Side-chain recognition between a minibinder and a YhcH/YjgK/YiaL family protein

An aspartate, with a glutamate close by, makes an acidic patch on the target, a YhcH/YjgK/YiaL family protein. The site also offers strands to pack against and exposed backbone for hydrogen bonds. All structures and binding outcomes described here come from computation, not measurement.

Target sequence: MIFDEITHFTMYTPLSRSFKDSFEFLMSRDFALEKPQRYEIGSEGIYAIPQEYTPKKKADRSIESHHKYIDIQFMVEGEEYLGYAYKNNLKSCGYDKEHDTEILTGDITLLPFRKNHFAILFPEDAHMPGVKSSGSTKTVKKIVIKVPVGELLKKDEH

Starting binder, 64 residues: MEREIRFIDEDGEERVADAIRSDDSVFVFYEGDLYVFDPETAEALENGDIDIEEALAKATPVPH

Backbone model:
């Protein structure tokens, strides 16, 4: 997992063209002012999903991983806890191919996920999104970018 | 464990949704969203004791 402030995004753009395109997209506009809609990024199957929701108790959340996509999650407004674990330390309950979602159980570490921070979650990174911070009932605005794993594995031909 | 859940929709029609079961929860993919159900709620839905709208009112949507 990579977890950092958005101001440091240039540390990660050299890792792949897909990350470069994703971070440039994030920097291209103020998503706090944009209406929720699905965005296509480039022509290689990268897309962005704006989300709005109220975080819930840990007990009301799932631990999940994705096999076909890498998540770049960016906190536009508000805050939540993001749960993290290395997938091999967890028990798999099953994988749904249609939704590209594996559900897992086990111990999770909660990280404060605040405005202007991002997480990059690889297929080995299990995560629990949307966990309520103590006493907060505020809605969050978050953007999830889905990067196909095949695009990451392509050599960057600059 | 069964990777599906069968239930009666709001129109009285039998429907099938993808599900993943753990010891403590049933995770149901319904209409593009993921929901966490108690095992008792999932059983009641499968048995026809409650409909999908009643079940969703007791479930929690999960961002994914």
């Amino acid at each position: 997992m990579i977890f950092d402030e958005i101001t440091h995004f240039t540390m990660y753009t050299p890792l792949s063209r897909s990350f470069k395109d994703s971070f440039e997209f994030l920097m291209s506009r103020d998503f706090a002012l944009e209406k929720p809609q699905r965005y296509e990024i480039g022509s290689e199957g990268i897309y962005a999903i704006p989300q709005e929701y109220t975080p819930k108790k840990k007990a009301d959340r799932s631990i999940e991983s994705h096999h076909k996509y890498i998540d770049i999650q960016f906190m536009v407004e508000g805050e939540e806890y993001l749960g993290y674990a290395y997938k091999n330390n967890l028990k798999s309950c099953g994988y749904d191919k249609e939704h590209d979602t594996e559900i897992l159980t086990g111990d999770i570490t909660l990280l404060p996920f605040r405005k202007n921070h991002f997480a990059i979650l690889f297929p080995e990174d299990a995560h629990m999104p949307g966990v309520k911070s103590s006493g907060s009932t505020k809605t969050v605005k978050k953007i999830v970018i889905k990067v196909p794993v095949g695009e990451l594995l392509k050599k960057d031909e600059h | 464990m069964e990777r599906e859940i069968r239930f009666i929709d709001e129109d009285g029609e039998e429907r099938v949704a993808d599900a993943i079961r753990s010891d403590d929860s049933v995770f149901v993919f319904y209409e593009g969203d993921l929901y966490v159900f108690d095992p008792e709620t999932a059983e009641a839905l499968e048995n026809g004791d409650i409909d999908i709208e009643e079940a969703l009112a007791k479930a929690t949507p999960v961002p994914h």

At the start, binder Ile20 lies along target Cys93, Gly94, Tyr95 and Ile103, while binder Phe29 covers target Asp96, His99 and Thr101. Binder Asp18 sits near the like charges of target Asp96 and Glu98. Each step alters the working design, the best so far, and its substitutions are carried forward only if the prediction improves.

Under F27H and V36K, the interface is predicted to become stronger. Binder His27 keeps the phenylalanine's packing against target Ser62 and Ile103 and adds a hydrogen bond to that serine. Where the binder's valine only grazed the surface, Lys36 is long enough to bond to the target backbone at Ala59 and Arg61. Either new interaction could explain the gain, and both substitutions are kept.

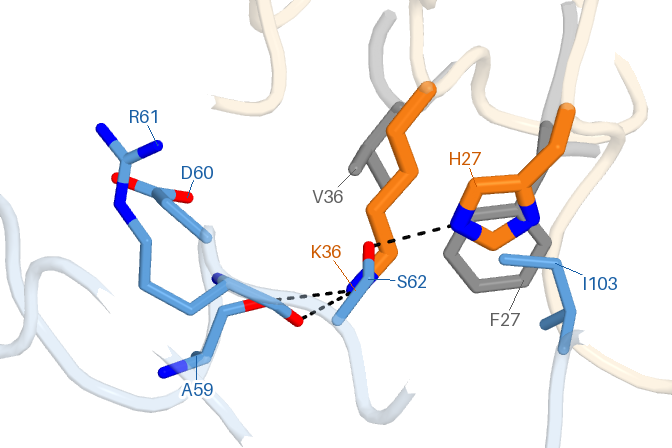
F27H and V36K near target Ala59, Arg61, Ser62 and Ile103, with old side chains gray, new ones orange and target residues blue. Dashes in these pictures mark polar contacts in a single prediction; the text goes by what most predictions agree on, which may be fewer bonds.

The P61Y and H64Q variant's predicted affinity increases. Binder Tyr61 retains a backbone hydrogen bond to target Arg61 and lays its ring against target Tyr53. Binder His64 bonded through its backbone to target Gln51. The glutamine instead makes backbone bonds to target Gln73 and His127, while its amide, both donor and acceptor, engages target Glu64 and Thr101. Both substitutions join the working design.

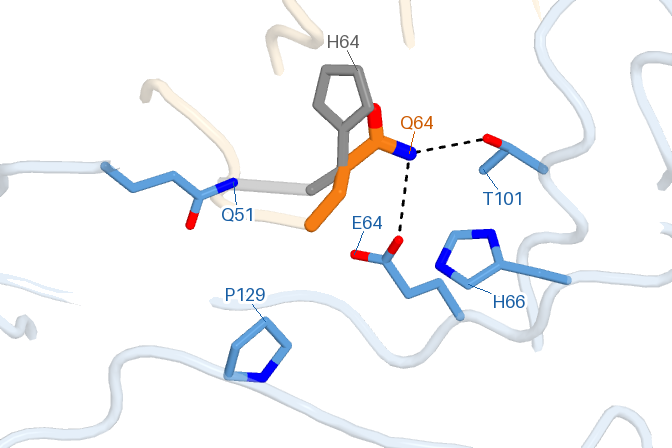
H64Q near target Gln51, Glu64 and Thr101.

If the binder acquires F29Q and Q64I, the complex is expected to be far less stable. No reliable binding arrangement emerges, so the new contacts are unknown. Removing the ring over target His99 and the amide bonded to target Glu64 plausibly weakens both regions.

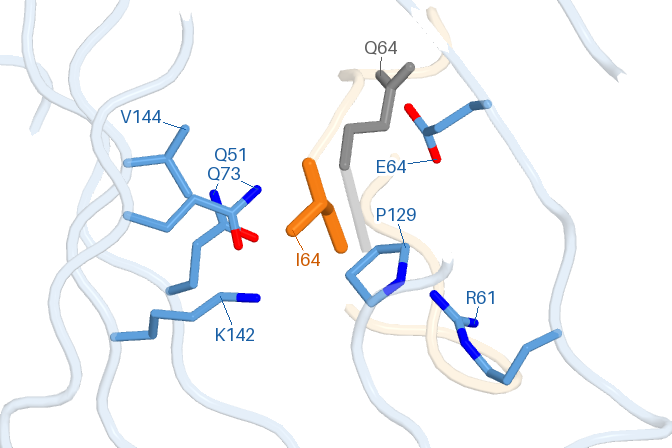
Q64I near target Gln51, Glu64 and Gln73.

The H27S and Y61K variant is predicted to perform far worse than the working design. It too cannot be placed with confidence. Serine may be too short to cover target Ile103 as the histidine did, and lysine lacks the flat ring that met target Tyr53.

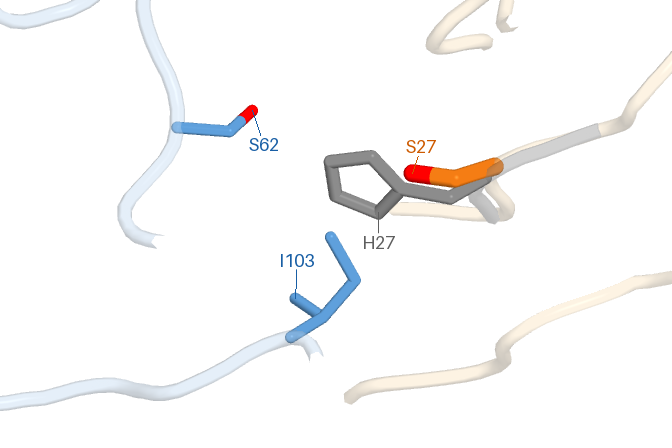
H27S, overlaid on the earlier pose, near target Ser62 and Ile103.

With I20Q and F29L applied, predicted binding is greatly reduced. The binder's position is again uncertain. A polar amide replaces the isoleucine along the target's Cys93 to Asp96 strand, and leucine replaces the ring beside target His99, so poorer packing is a reasonable inference.

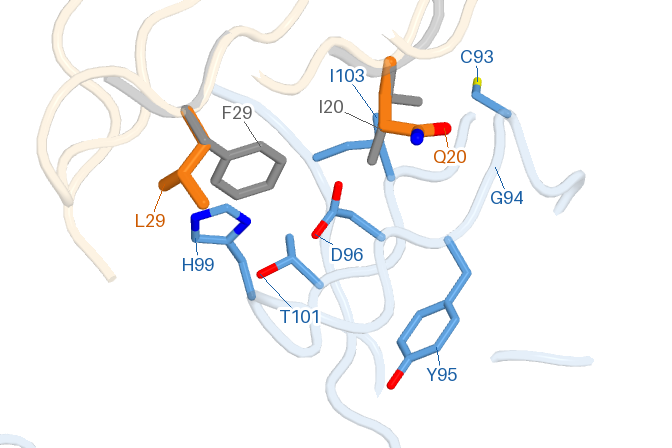
I20Q and F29L, overlaid on the earlier pose, near target Tyr95, Asp96 and His99.

Under F29Q and V62L, the modelled interface becomes much weaker. The binder settles differently: its Gln29 leaves the phenylalanine's patch for target Tyr53 and the backbone of target Thr54. Binder Leu62 meets target Ile49, whereas the valine only brushed the area around target Ser62. These contacts apparently cannot replace the original fit.

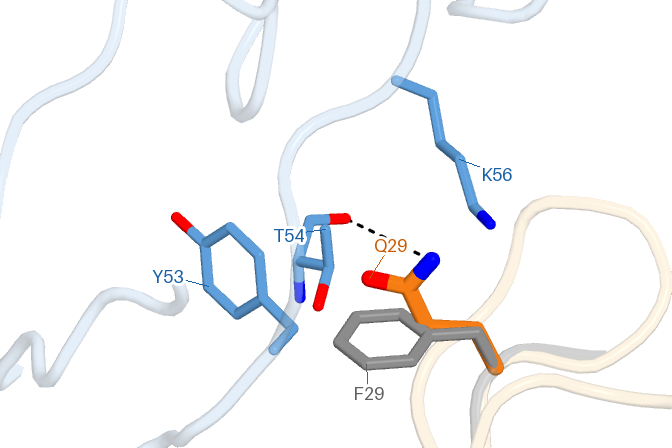
F29Q near target Tyr53, Thr54 and Lys56, with the old binder overlaid on the new pose.

The S22G and K36Y variant's computed affinity falls steeply. Glycine gives up most of the binder serine's contact with target Cys93. Tyrosine skims target Asp60 and Ser62 without reproducing the lysine's bonds to the backbone, which a flexible amine probably reaches more easily. Binder Gln64 also loses its bond to target Glu64.

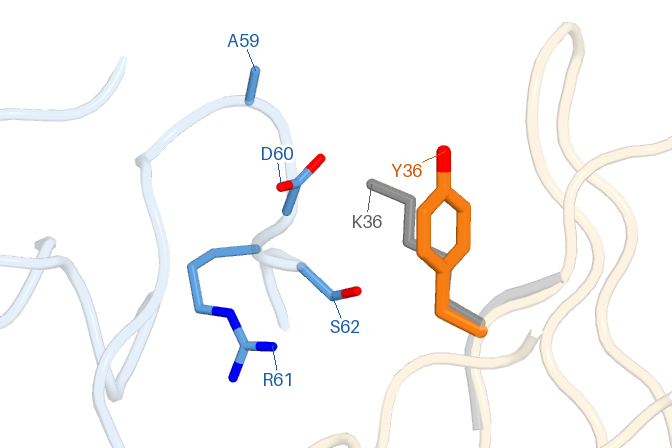
K36Y near target Ala59, Asp60, Arg61 and Ser62.

If the binder acquires R3Q and D18Q, the complex is predicted to be less stable. Binder Arg3, by now only brushing target Tyr95, gives way to a glutamine with no lasting contact. Binder Gln18 sheds the aspartate's charge and still rests against target Asp96 and His99. Relieving repulsion ought to help, so the contacts do not explain this loss.

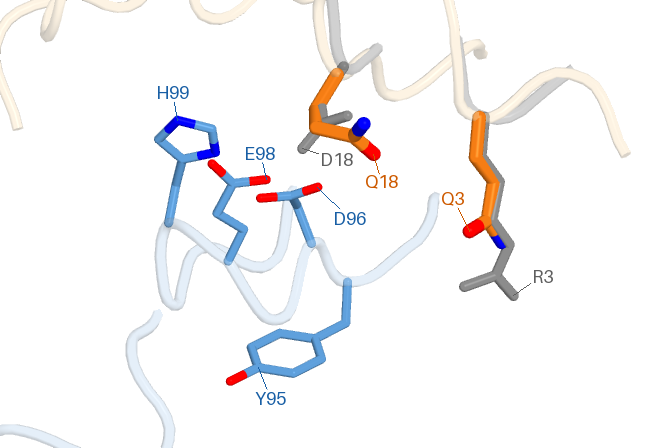
D18Q and R3Q near target Tyr95, Asp96, Glu98 and His99.

The L34F and Q64L variant is expected to perform far worse than the working design. Binder Phe34 packs against target Thr101 and Ile103, which the leucine scarcely reached. Binder Leu64, however, sits loosely among mostly polar residues, with none of the glutamine's hydrogen bonds. That loss probably outweighs the added packing.

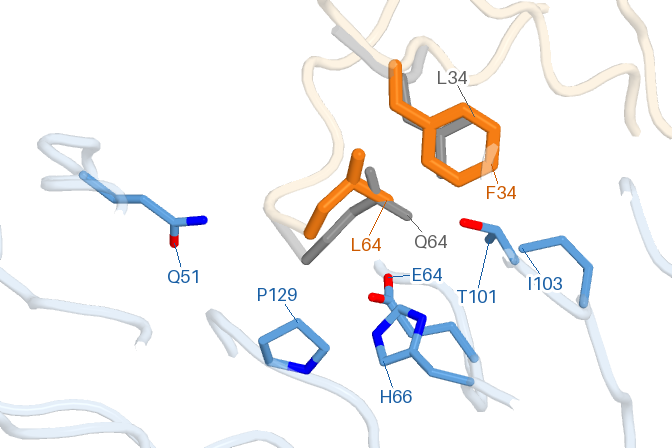
Q64L and L34F near target Glu64, Thr101 and Ile103.

With F29Y and Y61N applied, modelled binding is sharply reduced. Binder Tyr29 stays on target Asp96 and His99 and forms a hydrogen bond to target Thr101 in place of packing. Binder Asn61 loses both the contact with target Tyr53 and the backbone bond to target Arg61, and the bond to target Glu64 also goes. The binder's tail may be loosening, although neither substitution is tested alone.

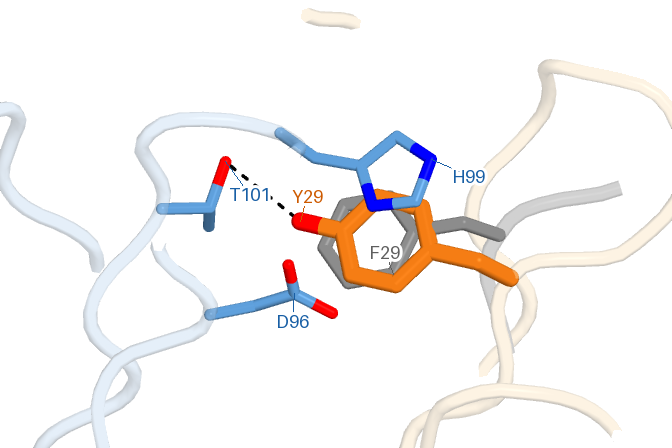
F29Y near target Asp96, His99 and Thr101.

Under I20M and F29I, the interface is predicted to become far weaker. Binder Met20 touches the same residues as the isoleucine, but binder Ile29 falls short of target Thr101. Binder Asp18 and Ser22 lose their packing too, suggesting that this surface needs a particular shape as well as hydrophobicity.

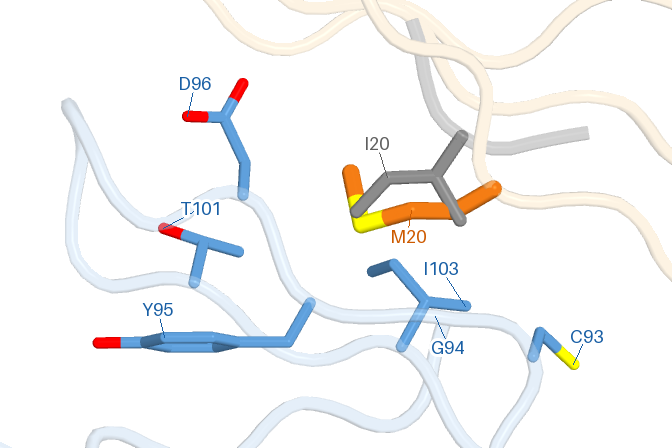
I20M near target Cys93, Gly94, Tyr95 and Ile103.

The D18F and L34I variant's predicted affinity decreases greatly. Binder Phe18 removes a negative charge and keeps contact with target Asp96 but not His99, while binder Ile34 gains packing against target Thr101. The binder's Gln64 moves from target Glu64 toward target Gln51, so the cost may partly arise away from the substitutions.

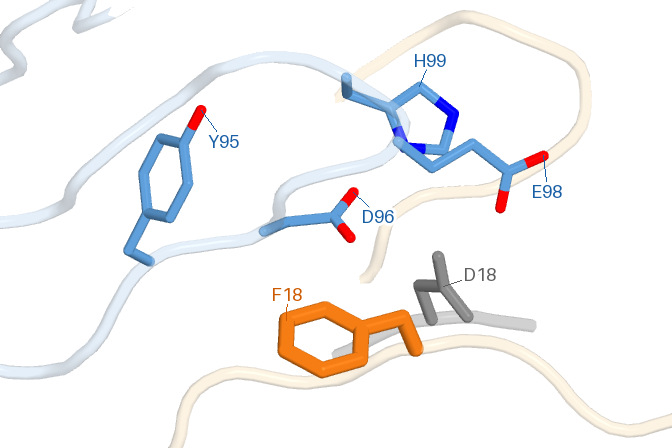
D18F near target Asp96, Glu98 and His99.

If the binder acquires L34I and P63Y, the modelled complex is less stable. Binder Ile34 gains packing against target His99 and Thr101. Binder Pro63 nestled among target Tyr53, Arg61 and Pro129, whereas its replacement keeps only Tyr53. The compact, rigid proline probably fits this corner better.

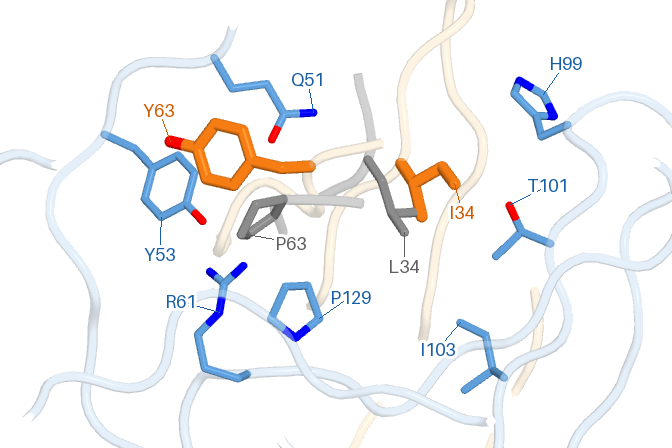
P63Y and L34I near target Tyr53, Arg61, Thr101 and Pro129.

The D18S and Y61L variant is predicted to perform worse than the working design. Binder Ser18 replaces charge repulsion with a hydrogen bond to target Asp96. Binder Leu61 keeps its backbone bond but loses target Tyr53, and binder Gln64 gives up its bonds to target Glu64 and Gln73. Losses along the tail seem to outweigh any benefit from the serine.

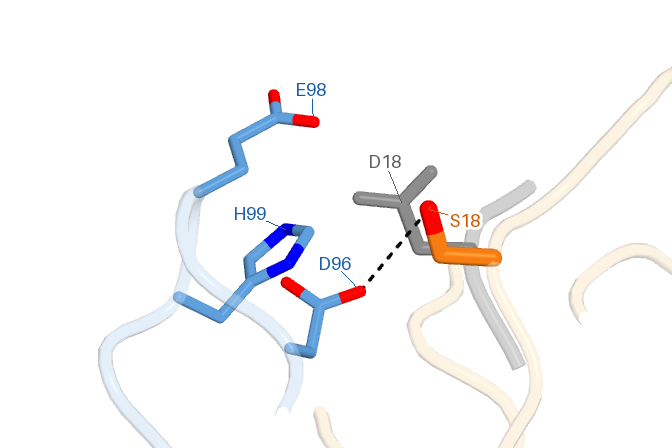
D18S near target Asp96, Glu98 and His99.

With F29Q and Y61D applied, binding is expected to be much reduced. Of the phenylalanine's partners, binder Gln29 retains only target His99. Binder Asp61 exchanges packing against target Tyr53 for a salt bridge to target Lys56, which apparently cannot compensate for the missing rings.

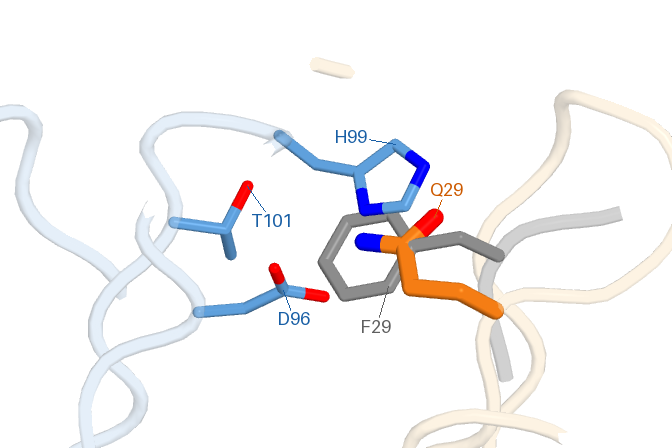
F29Q near target Asp96, His99 and Thr101.

Under R3L and D18N, the predicted interface becomes stronger. Asparagine is about the size of aspartate but neutral and able to donate hydrogen bonds, and binder Asn18 now bonds to target Asp96 and Glu98. Binder Leu3 loses the arginine's faint contact, yet its neighbours engage: binder Met1 pairs backbone to backbone with target Cys93, and binder Glu2 rests on target Gly94 and bonds to the backbone of target Tyr95. Either region may supply the gain, and both substitutions are kept.

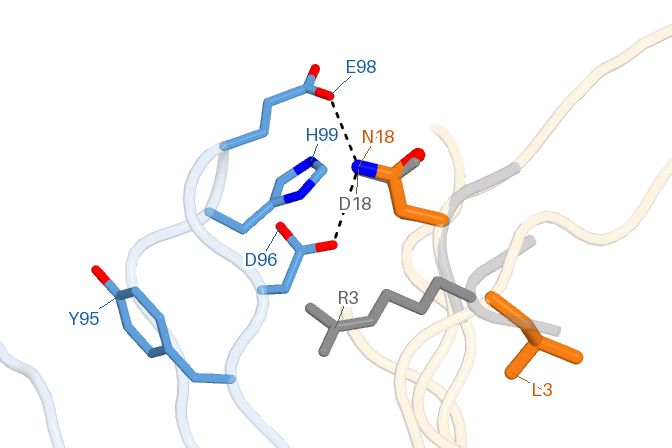
D18N and R3L near target Tyr95, Asp96 and Glu98.

The best design overall carries R3L, D18N, F27H, V36K, P61Y and H64Q. It is predicted to bind far better than the start, with a confidently modelled interface.

Final sequence: MELEIRFIDEDGEERVANAIRSDDSVHVFYEGDLYKFDPETAEALENGDIDIEEALAKATYVPQ

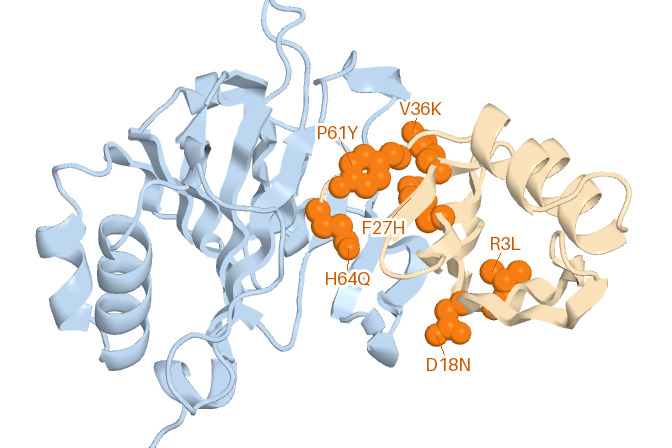
The final complex, with the target pale blue, the binder pale orange and side chains that differ from the start as orange spheres.

Against this target, the predictions favor closely fitted packing bordered by hydrogen bonds. On the binder's strands, Ile20 and Phe29 supply the packing, His27 offers a ring that can bond to target Ser62, Lys36 reaches the target backbone, and Asn18 presents a short neutral amide to the acidic patch. In the binder's tail, they favor an aromatic Tyr61, a compact Pro63 and a polar Gln64.

Because the substitutions come in pairs, these preferences are inferences. The predictions discourage replacing binder Phe29, even with tyrosine or another hydrophobic residue, removing the ring at position 61, or putting an aliphatic side chain at 64. At binder position 18, removing the charge does not guarantee a gain: the favored side chain also has the length and donor groups to bond with the target's Asp96 and Glu98.